# An antibody Fv against Cas2

The surface this antibody covers on Cas2, a CRISPR-associated endoribonuclease from Gammaproteobacteria, takes in one face of a helix, the loop leading into it, the edge of a second helix and the N-terminal tail. Every structure and binding effect described here is computed, and none is measured.

Target sequence: MAQPIIIYAVCFDISDDRIRRNVGKILLGYGDRVQESVFEIAVKTPYQLHQLIGQLRPLLEESDKLRFYRLCANCREQSHVIGEGRIADWPNAIIIC

Starting Fv: VH: QVQLQQSGAELVRPGTSVKISCKASGYNFTKHGMGWVKQRPGHGLEWIGDIWPLNGNANYNEKFKGKATLTADTSSSTAYMQLSSLTSEDSAVYFCATEDGDDEYWGQGTTLTVSS VL: DIQMTQSSSSFSVSLGDRTTITCKASEDIESYLAWFQQKPGNAPRLLISGASDLTTGVPSRFSGSGSGKDYTLSITSLQTEDVATYYCQQQMQPPLTFGGGTKLEIK

Numbering runs sequentially along each chain and follows no antibody scheme. Binder residues are marked heavy or light, and all others belong to the target.

In the starting model, Tyr47 lies near the start of the main helix, surrounded by heavy Trp47 and Asp50 and light Met92, Pro94 and Leu96. Heavy CDR-H2 follows that helix to Gln55, CDR-H3 reaches Lys44 in the preceding loop, and light CDR-L1 and CDR-L2 meet the tail. Each mutant is built on and compared with the baseline, the best design up to that point.

## 1. Heavy Asn55Thr

As far as binding the target goes, heavy Asn55Thr is predicted to be beneficial. In CDR-H2, the asparagine only grazes Ile26 and Gln55, whereas threonine rests against both and hydrogen-bonds to Gln55. Its methyl and hydroxyl groups plausibly suit a spot where an aliphatic side chain adjoins an amide. This mutant becomes the baseline.

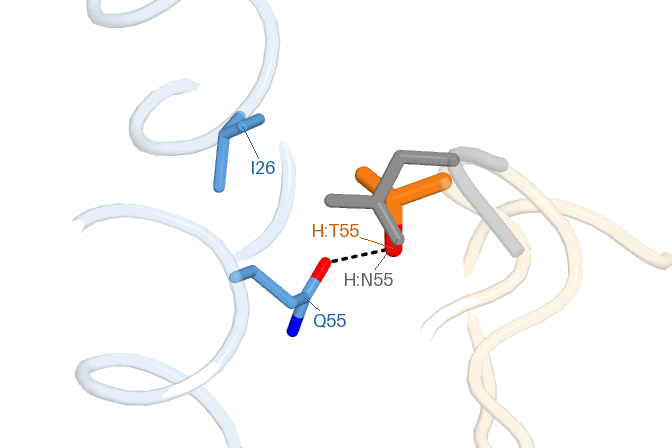
Heavy Asn55Thr beside Ile26 and Gln55, with the old side chain gray, the new one orange and target residues blue. Dashes in these pictures mark polar contacts in a single prediction; a bond that most other predictions lack is treated as absent in the text.

## 2. Heavy Thr55Tyr

The heavy Thr55Tyr mutant is predicted to bind far more weakly than the baseline. Tyrosine still lies against Ile26 but gives up both the packing and the hydrogen bond with Gln55. The ring is probably too long to serve both neighbors as threonine does, and threonine stays.

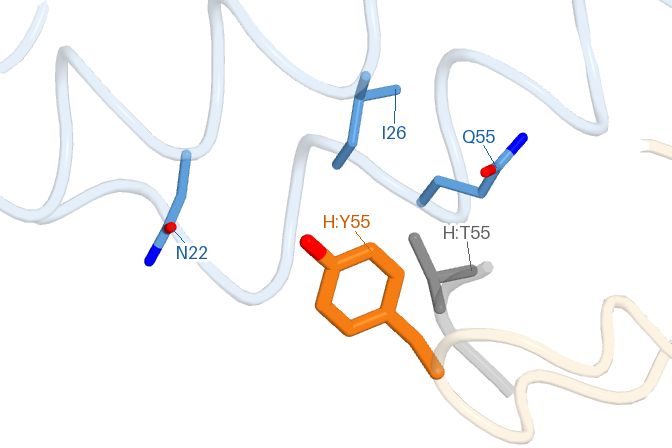
Heavy Thr55Tyr with target Asn22, Ile26 and Gln55.

## 3. Light Ser52Asn

The predicted call on light Ser52Asn is that it does essentially nothing to binding. This CDR-L2 serine hydrogen-bonds to the backbone of Met1, while asparagine finds no lasting partner. A bond to the tip of a chain, which is often mobile, may be worth little. The baseline is unchanged.

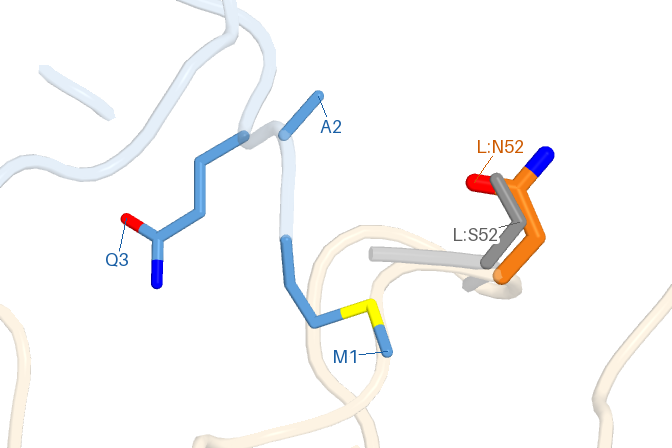
Light Ser52Asn near target Met1, Ala2 and Gln3.

## 4. Heavy Gly101Arg

Modelled binding after heavy Gly101Arg remains comparable. In the baseline, this CDR-H3 glycine only brushes Lys44. Arginine lies along the lysine and hydrogen-bonds to it through the backbone, but also brings a positive charge next to another, which may offset the added contact. Glycine is retained.

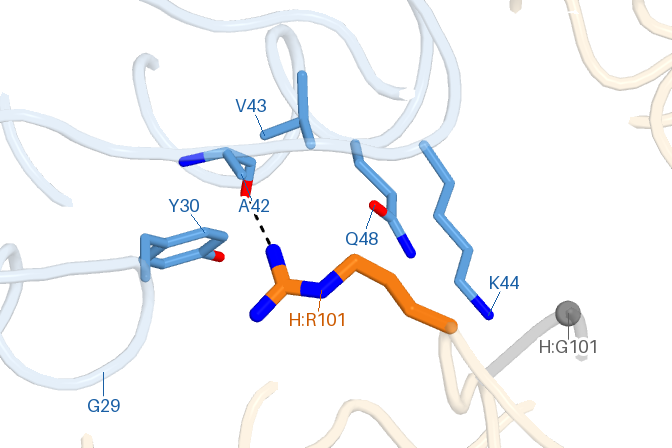
Heavy Gly101Arg near target Tyr30, Lys44 and Gln48, with the old binder laid onto the new pose.

## 5. Light Leu96Tyr

With light Leu96Tyr, predicted binding goes down sharply. The CDR-L3 leucine sits against Tyr47, and with tyrosine in its place the complex has no reliable modelled arrangement. A larger, rigid ring likely crowds the space that Tyr47 occupies. Leucine stays.

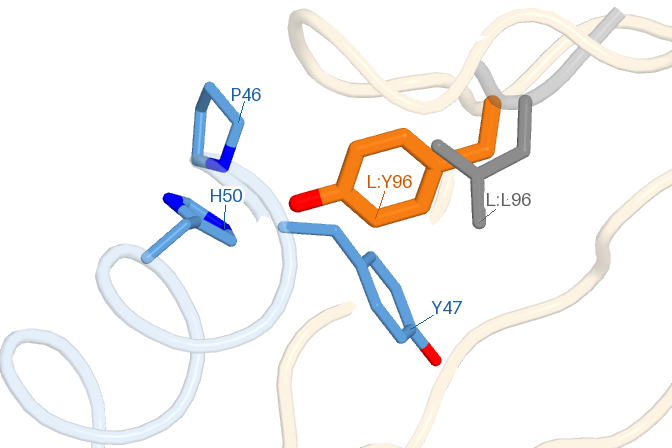
Light Leu96Tyr with target Pro46, Tyr47 and His50.

## 6. Heavy Thr55Asn and heavy Asn59Leu

With heavy Thr55Asn and Asn59Leu together, the modelled complex seems about as tightly bound. The restored asparagine hydrogen-bonds to Gln55 but lacks threonine's packing there and on Ile26. Heavy Asn59 only skims Tyr47, His50 and Gln51, while leucine settles against Tyr47 and Gln51. Elsewhere, light Gln91 gains a backbone hydrogen bond with Tyr47, and heavy Glu99 loses its bond to Gln51.

The leucine may make up for the loss of threonine, but it is not tested alone. Neither replacement is kept.

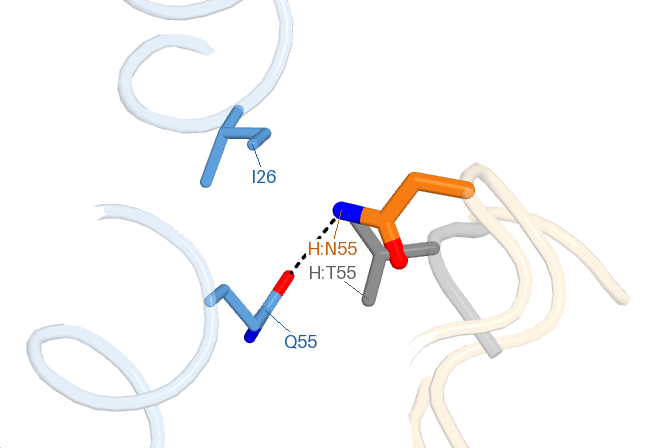
Heavy Thr55Asn beside target Ile26 and Gln55.

## 7. Heavy Asn59Arg

For binding the target, heavy Asn59Arg is predicted to be severely detrimental. The CDR-H2 asparagine makes only glancing contact with Tyr47, His50 and Gln51, yet the arginine mutant cannot be placed on the target with confidence. Since leucine is accommodated in mutant 6, arginine's length or charge is the likely problem. The replacement is dropped.

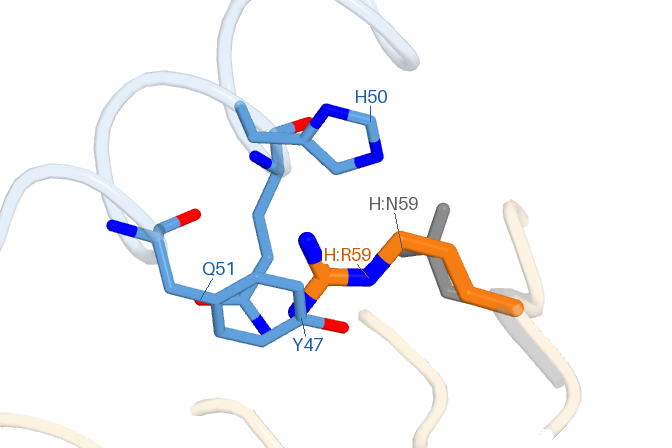
Heavy Asn59Arg near target Tyr47, His50 and Gln51, with the mutant laid onto the earlier design's pose.

## 8. Light Asp53Tyr

The light Asp53Tyr mutant is predicted to bind more strongly than the baseline. Aspartate at this CDR-L2 position rests only on Ala2, while tyrosine extends across Ala2, Gln3 and Pro4. Light Ser49, in the framework, also gains a hydrogen bond to Gln3. A broad ring probably matches these uncharged side chains better than a short carboxylate, and aromatics often pack well on proline. This mutant is the new baseline.

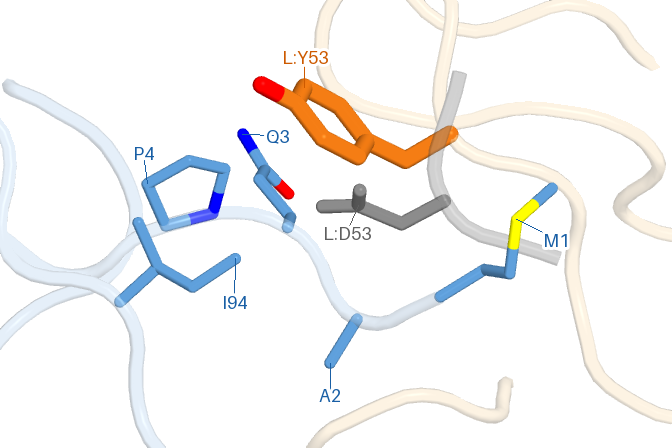
Light Asp53Tyr with target Met1, Ala2, Gln3 and Pro4.

## 9. Heavy Trp52Ser and heavy Asn57Tyr

Taken together, heavy Trp52Ser and Asn57Tyr are predicted to enhance binding. Both lie in CDR-H2. The tryptophan contacts Tyr30 and Gln55 and hydrogen-bonds to the latter; serine lets go of Tyr30 but preserves both interactions with Gln55. Heavy Asn57 leans only on Gln55, whereas tyrosine covers Gly54, Gln55 and Pro58.

Glycine leaves an open patch on a helix that a large side chain can fill, and removing the tryptophan may make room for it. Neither replacement can be credited separately, and both enter the baseline.

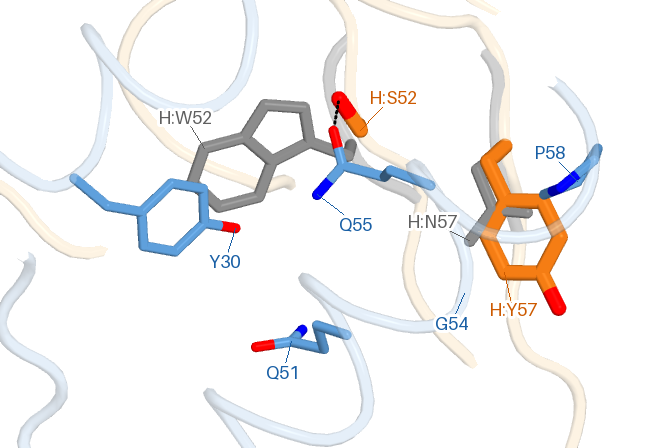
Heavy Trp52Ser and Asn57Tyr with target Tyr30, Gly54, Gln55 and Pro58.

## 10. Light Gln93Lys

Computed binding after light Gln93Lys stays much the same. Glutamine and lysine both make only marginal contact with Tyr47, so this CDR-L3 side chain probably faces mostly solvent, where a new charge matters little. Glutamine is retained.

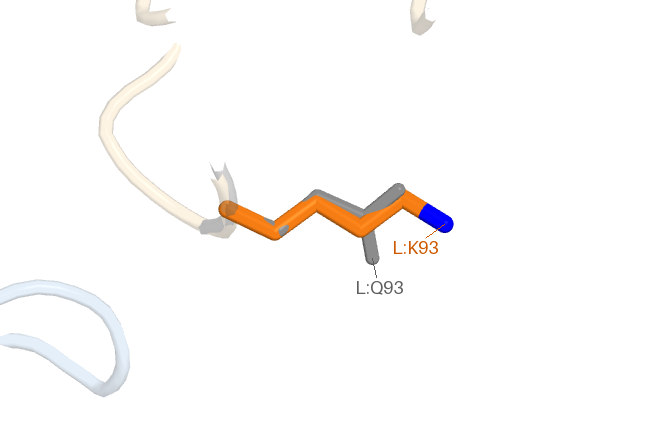
Light Gln93Lys, with no target residue close enough to be drawn.

## 11. Light Leu54Val

With light Leu54Val, predicted binding stays put. Either side chain at this CDR-L2 position hardly reaches Met1. Farther away, heavy Tyr57 loses contact with Pro58 and heavy Asp102 loses its salt bridge to Lys44. The local contacts do not explain these shifts, and the baseline stands.

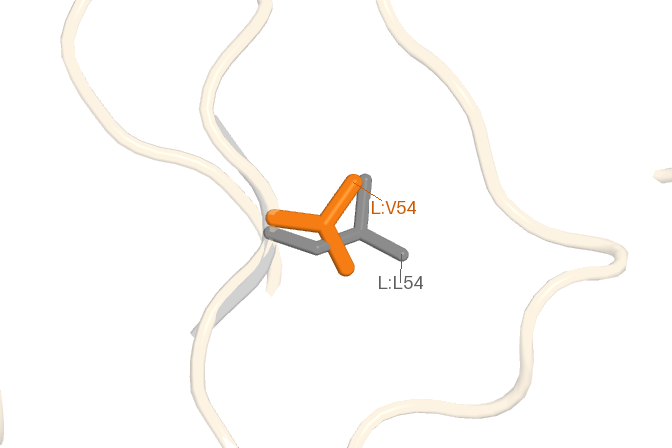
Light Leu54Val, which has no target residue near enough to show.

## 12. Light Met92Tyr

With light Met92Tyr, the modelled complex seems just as tightly bound. Both residues sit against Pro46 and form a backbone-to-backbone hydrogen bond with Tyr47. That bond needs no particular side chain, and either appears able to cover the proline. Methionine stays in CDR-L3.

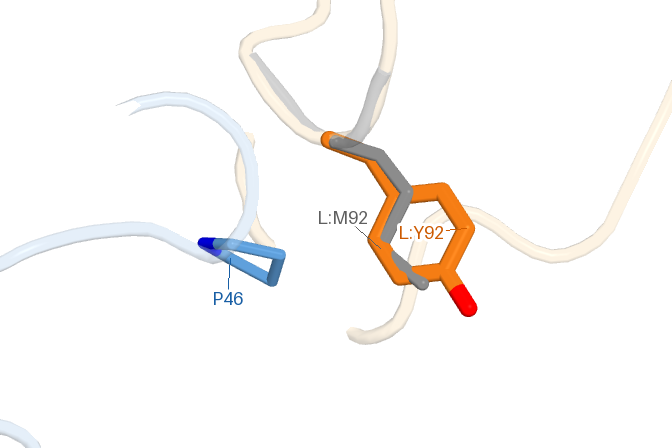
Light Met92Tyr beside target Pro46.

## 13. Light Met92Tyr and light Gln93Lys

As far as binding goes, combining light Met92Tyr and Gln93Lys is predicted to be neutral. Tyrosine again reproduces methionine's contact with Pro46 and backbone bond with Tyr47, while lysine loses even glutamine's faint touch on Tyr47. The pair behaves like each replacement alone and is not carried forward.

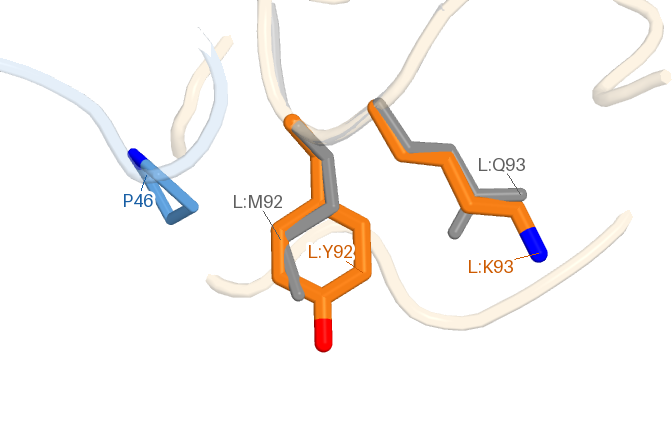
Light Met92Tyr and Gln93Lys with target Pro46.

## 14. Light Pro94Leu

The light Pro94Leu mutant is predicted to bind more weakly than the baseline. Proline fits against Tyr47 and His50, and leucine keeps only Tyr47. That tyrosine also loses its contact with heavy Trp47, and its backbone hydrogen bond moves from light Met92 to light Gln91. Proline's constrained backbone likely holds CDR-L3 in a shape that fits around it, and proline is kept.

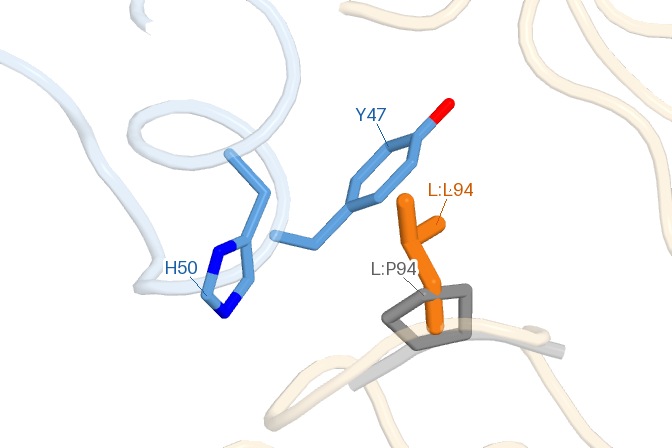
Light Pro94Leu with target Tyr47 and His50.

## 15. Heavy Asp50Gln

The prediction for heavy Asp50Gln is that it greatly reduces binding. This CDR-H2 aspartate touches Tyr47 and hydrogen-bonds to both Tyr47 and Gln51. With glutamine, no dependable binding geometry emerges. The longer, neutral side chain probably cannot reproduce the way a short carboxylate accepts these bonds. Aspartate stays.

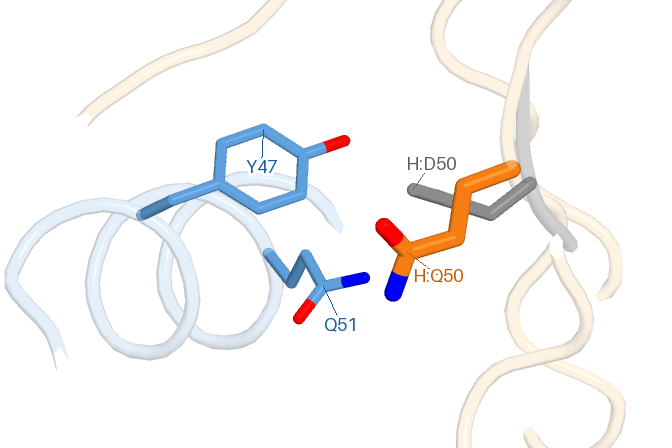
Heavy Asp50Gln near target Tyr47 and Gln51, with the mutant laid onto the earlier design's pose.

## 16. Heavy Glu99Ser

Modelled binding after heavy Glu99Ser remains comparable. In the current baseline, the CDR-H3 glutamate hydrogen-bonds to Gln48, whereas serine makes no persistent contact. The bond may offer little over what water provides, and the glutamate's partner already varies between models, being Gln51 at the start. The baseline is unchanged.

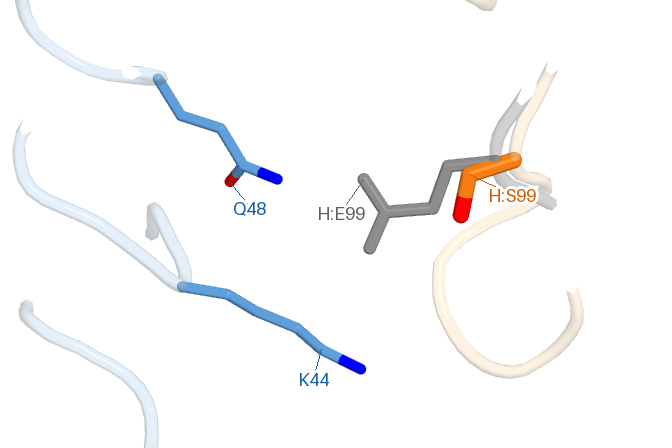
Heavy Glu99Ser near target Lys44 and Gln48.

## 17. Light Gly50Asp

With light Gly50Asp, predicted binding goes down. The CDR-L2 glycine just grazes Gln3. Aspartate reaches Pro4, but the hydrogen bond from light Ser49 to Gln3 disappears. A carboxylate is a poor partner for a proline ring, and the added bulk may displace the tail. Glycine is retained.

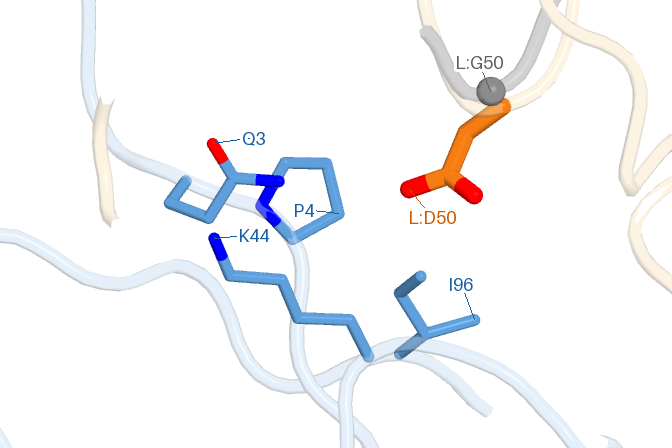
Light Gly50Asp with target Gln3, Pro4, Lys44 and Ile96.

## 18. Heavy Tyr57Ile

With heavy Tyr57Ile, the modelled complex seems as tightly bound as before. Isoleucine covers Gly54, Gln55 and Pro58 just as tyrosine does, suggesting that nonpolar bulk matters here more than the ring or its hydroxyl. Tyrosine stays.

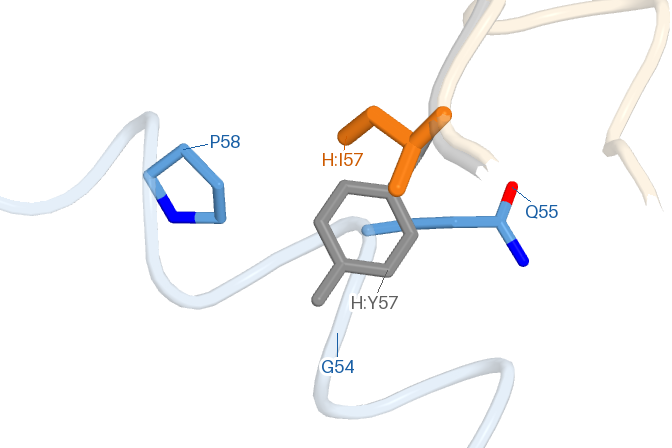
Heavy Tyr57Ile with target Gly54, Gln55 and Pro58.

## The resulting design

The best design overall is mutant 9, which carries heavy Trp52Ser, Asn55Thr and Asn57Tyr together with light Asp53Tyr. It is predicted to bind far better than the starting Fv, and its interface is modelled with confidence.

Final Fv: VH: QVQLQQSGAELVRPGTSVKISCKASGYNFTKHGMGWVKQRPGHGLEWIGDISPLTGYANYNEKFKGKATLTADTSSSTAYMQLSSLTSEDSAVYFCATEDGDDEYWGQGTTLTVSS VL: DIQMTQSSSSFSVSLGDRTTITCKASEDIESYLAWFQQKPGNAPRLLISGASYLTTGVPSRFSGSGSGKDYTLSITSLQTEDVATYYCQQQMQPPLTFGGGTKLEIK

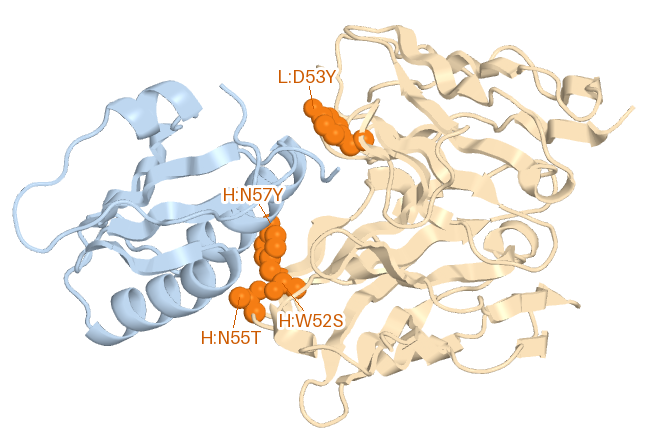
The whole final complex, with the target pale blue, the binder pale orange and side chains that differ from the start as orange spheres.

## What this surface wants from a binder

The predictions favor preserving the close fit around Tyr47. Heavy Asp50 supplies a short hydrogen-bond acceptor for Tyr47 and Gln51, while light Pro94 and Leu96 form compact nonpolar walls alongside heavy Trp47. Light position 92 adds a backbone bond and covers Pro46 with either methionine or tyrosine.

The predicted gains lie on either side of this center. Near Ile26 and Gln55, the models favor threonine at heavy 55, small enough to pack and hydrogen-bond at once. Over Gly54 and Pro58, they favor tyrosine or isoleucine at heavy 57, paired with serine at heavy 52. Along the tail, they favor tyrosine at light 53 with glycine at light 50. The replacements tried at light 52, 54 and 93 and heavy 99 and 101 make little predicted difference.

The models argue against longer or bulkier side chains close to Tyr47, namely glutamine at heavy 50, arginine at heavy 59, leucine at light 94 and tyrosine at light 96. They also disfavor tyrosine at heavy 55 and aspartate at light 50, where it presses on Pro4.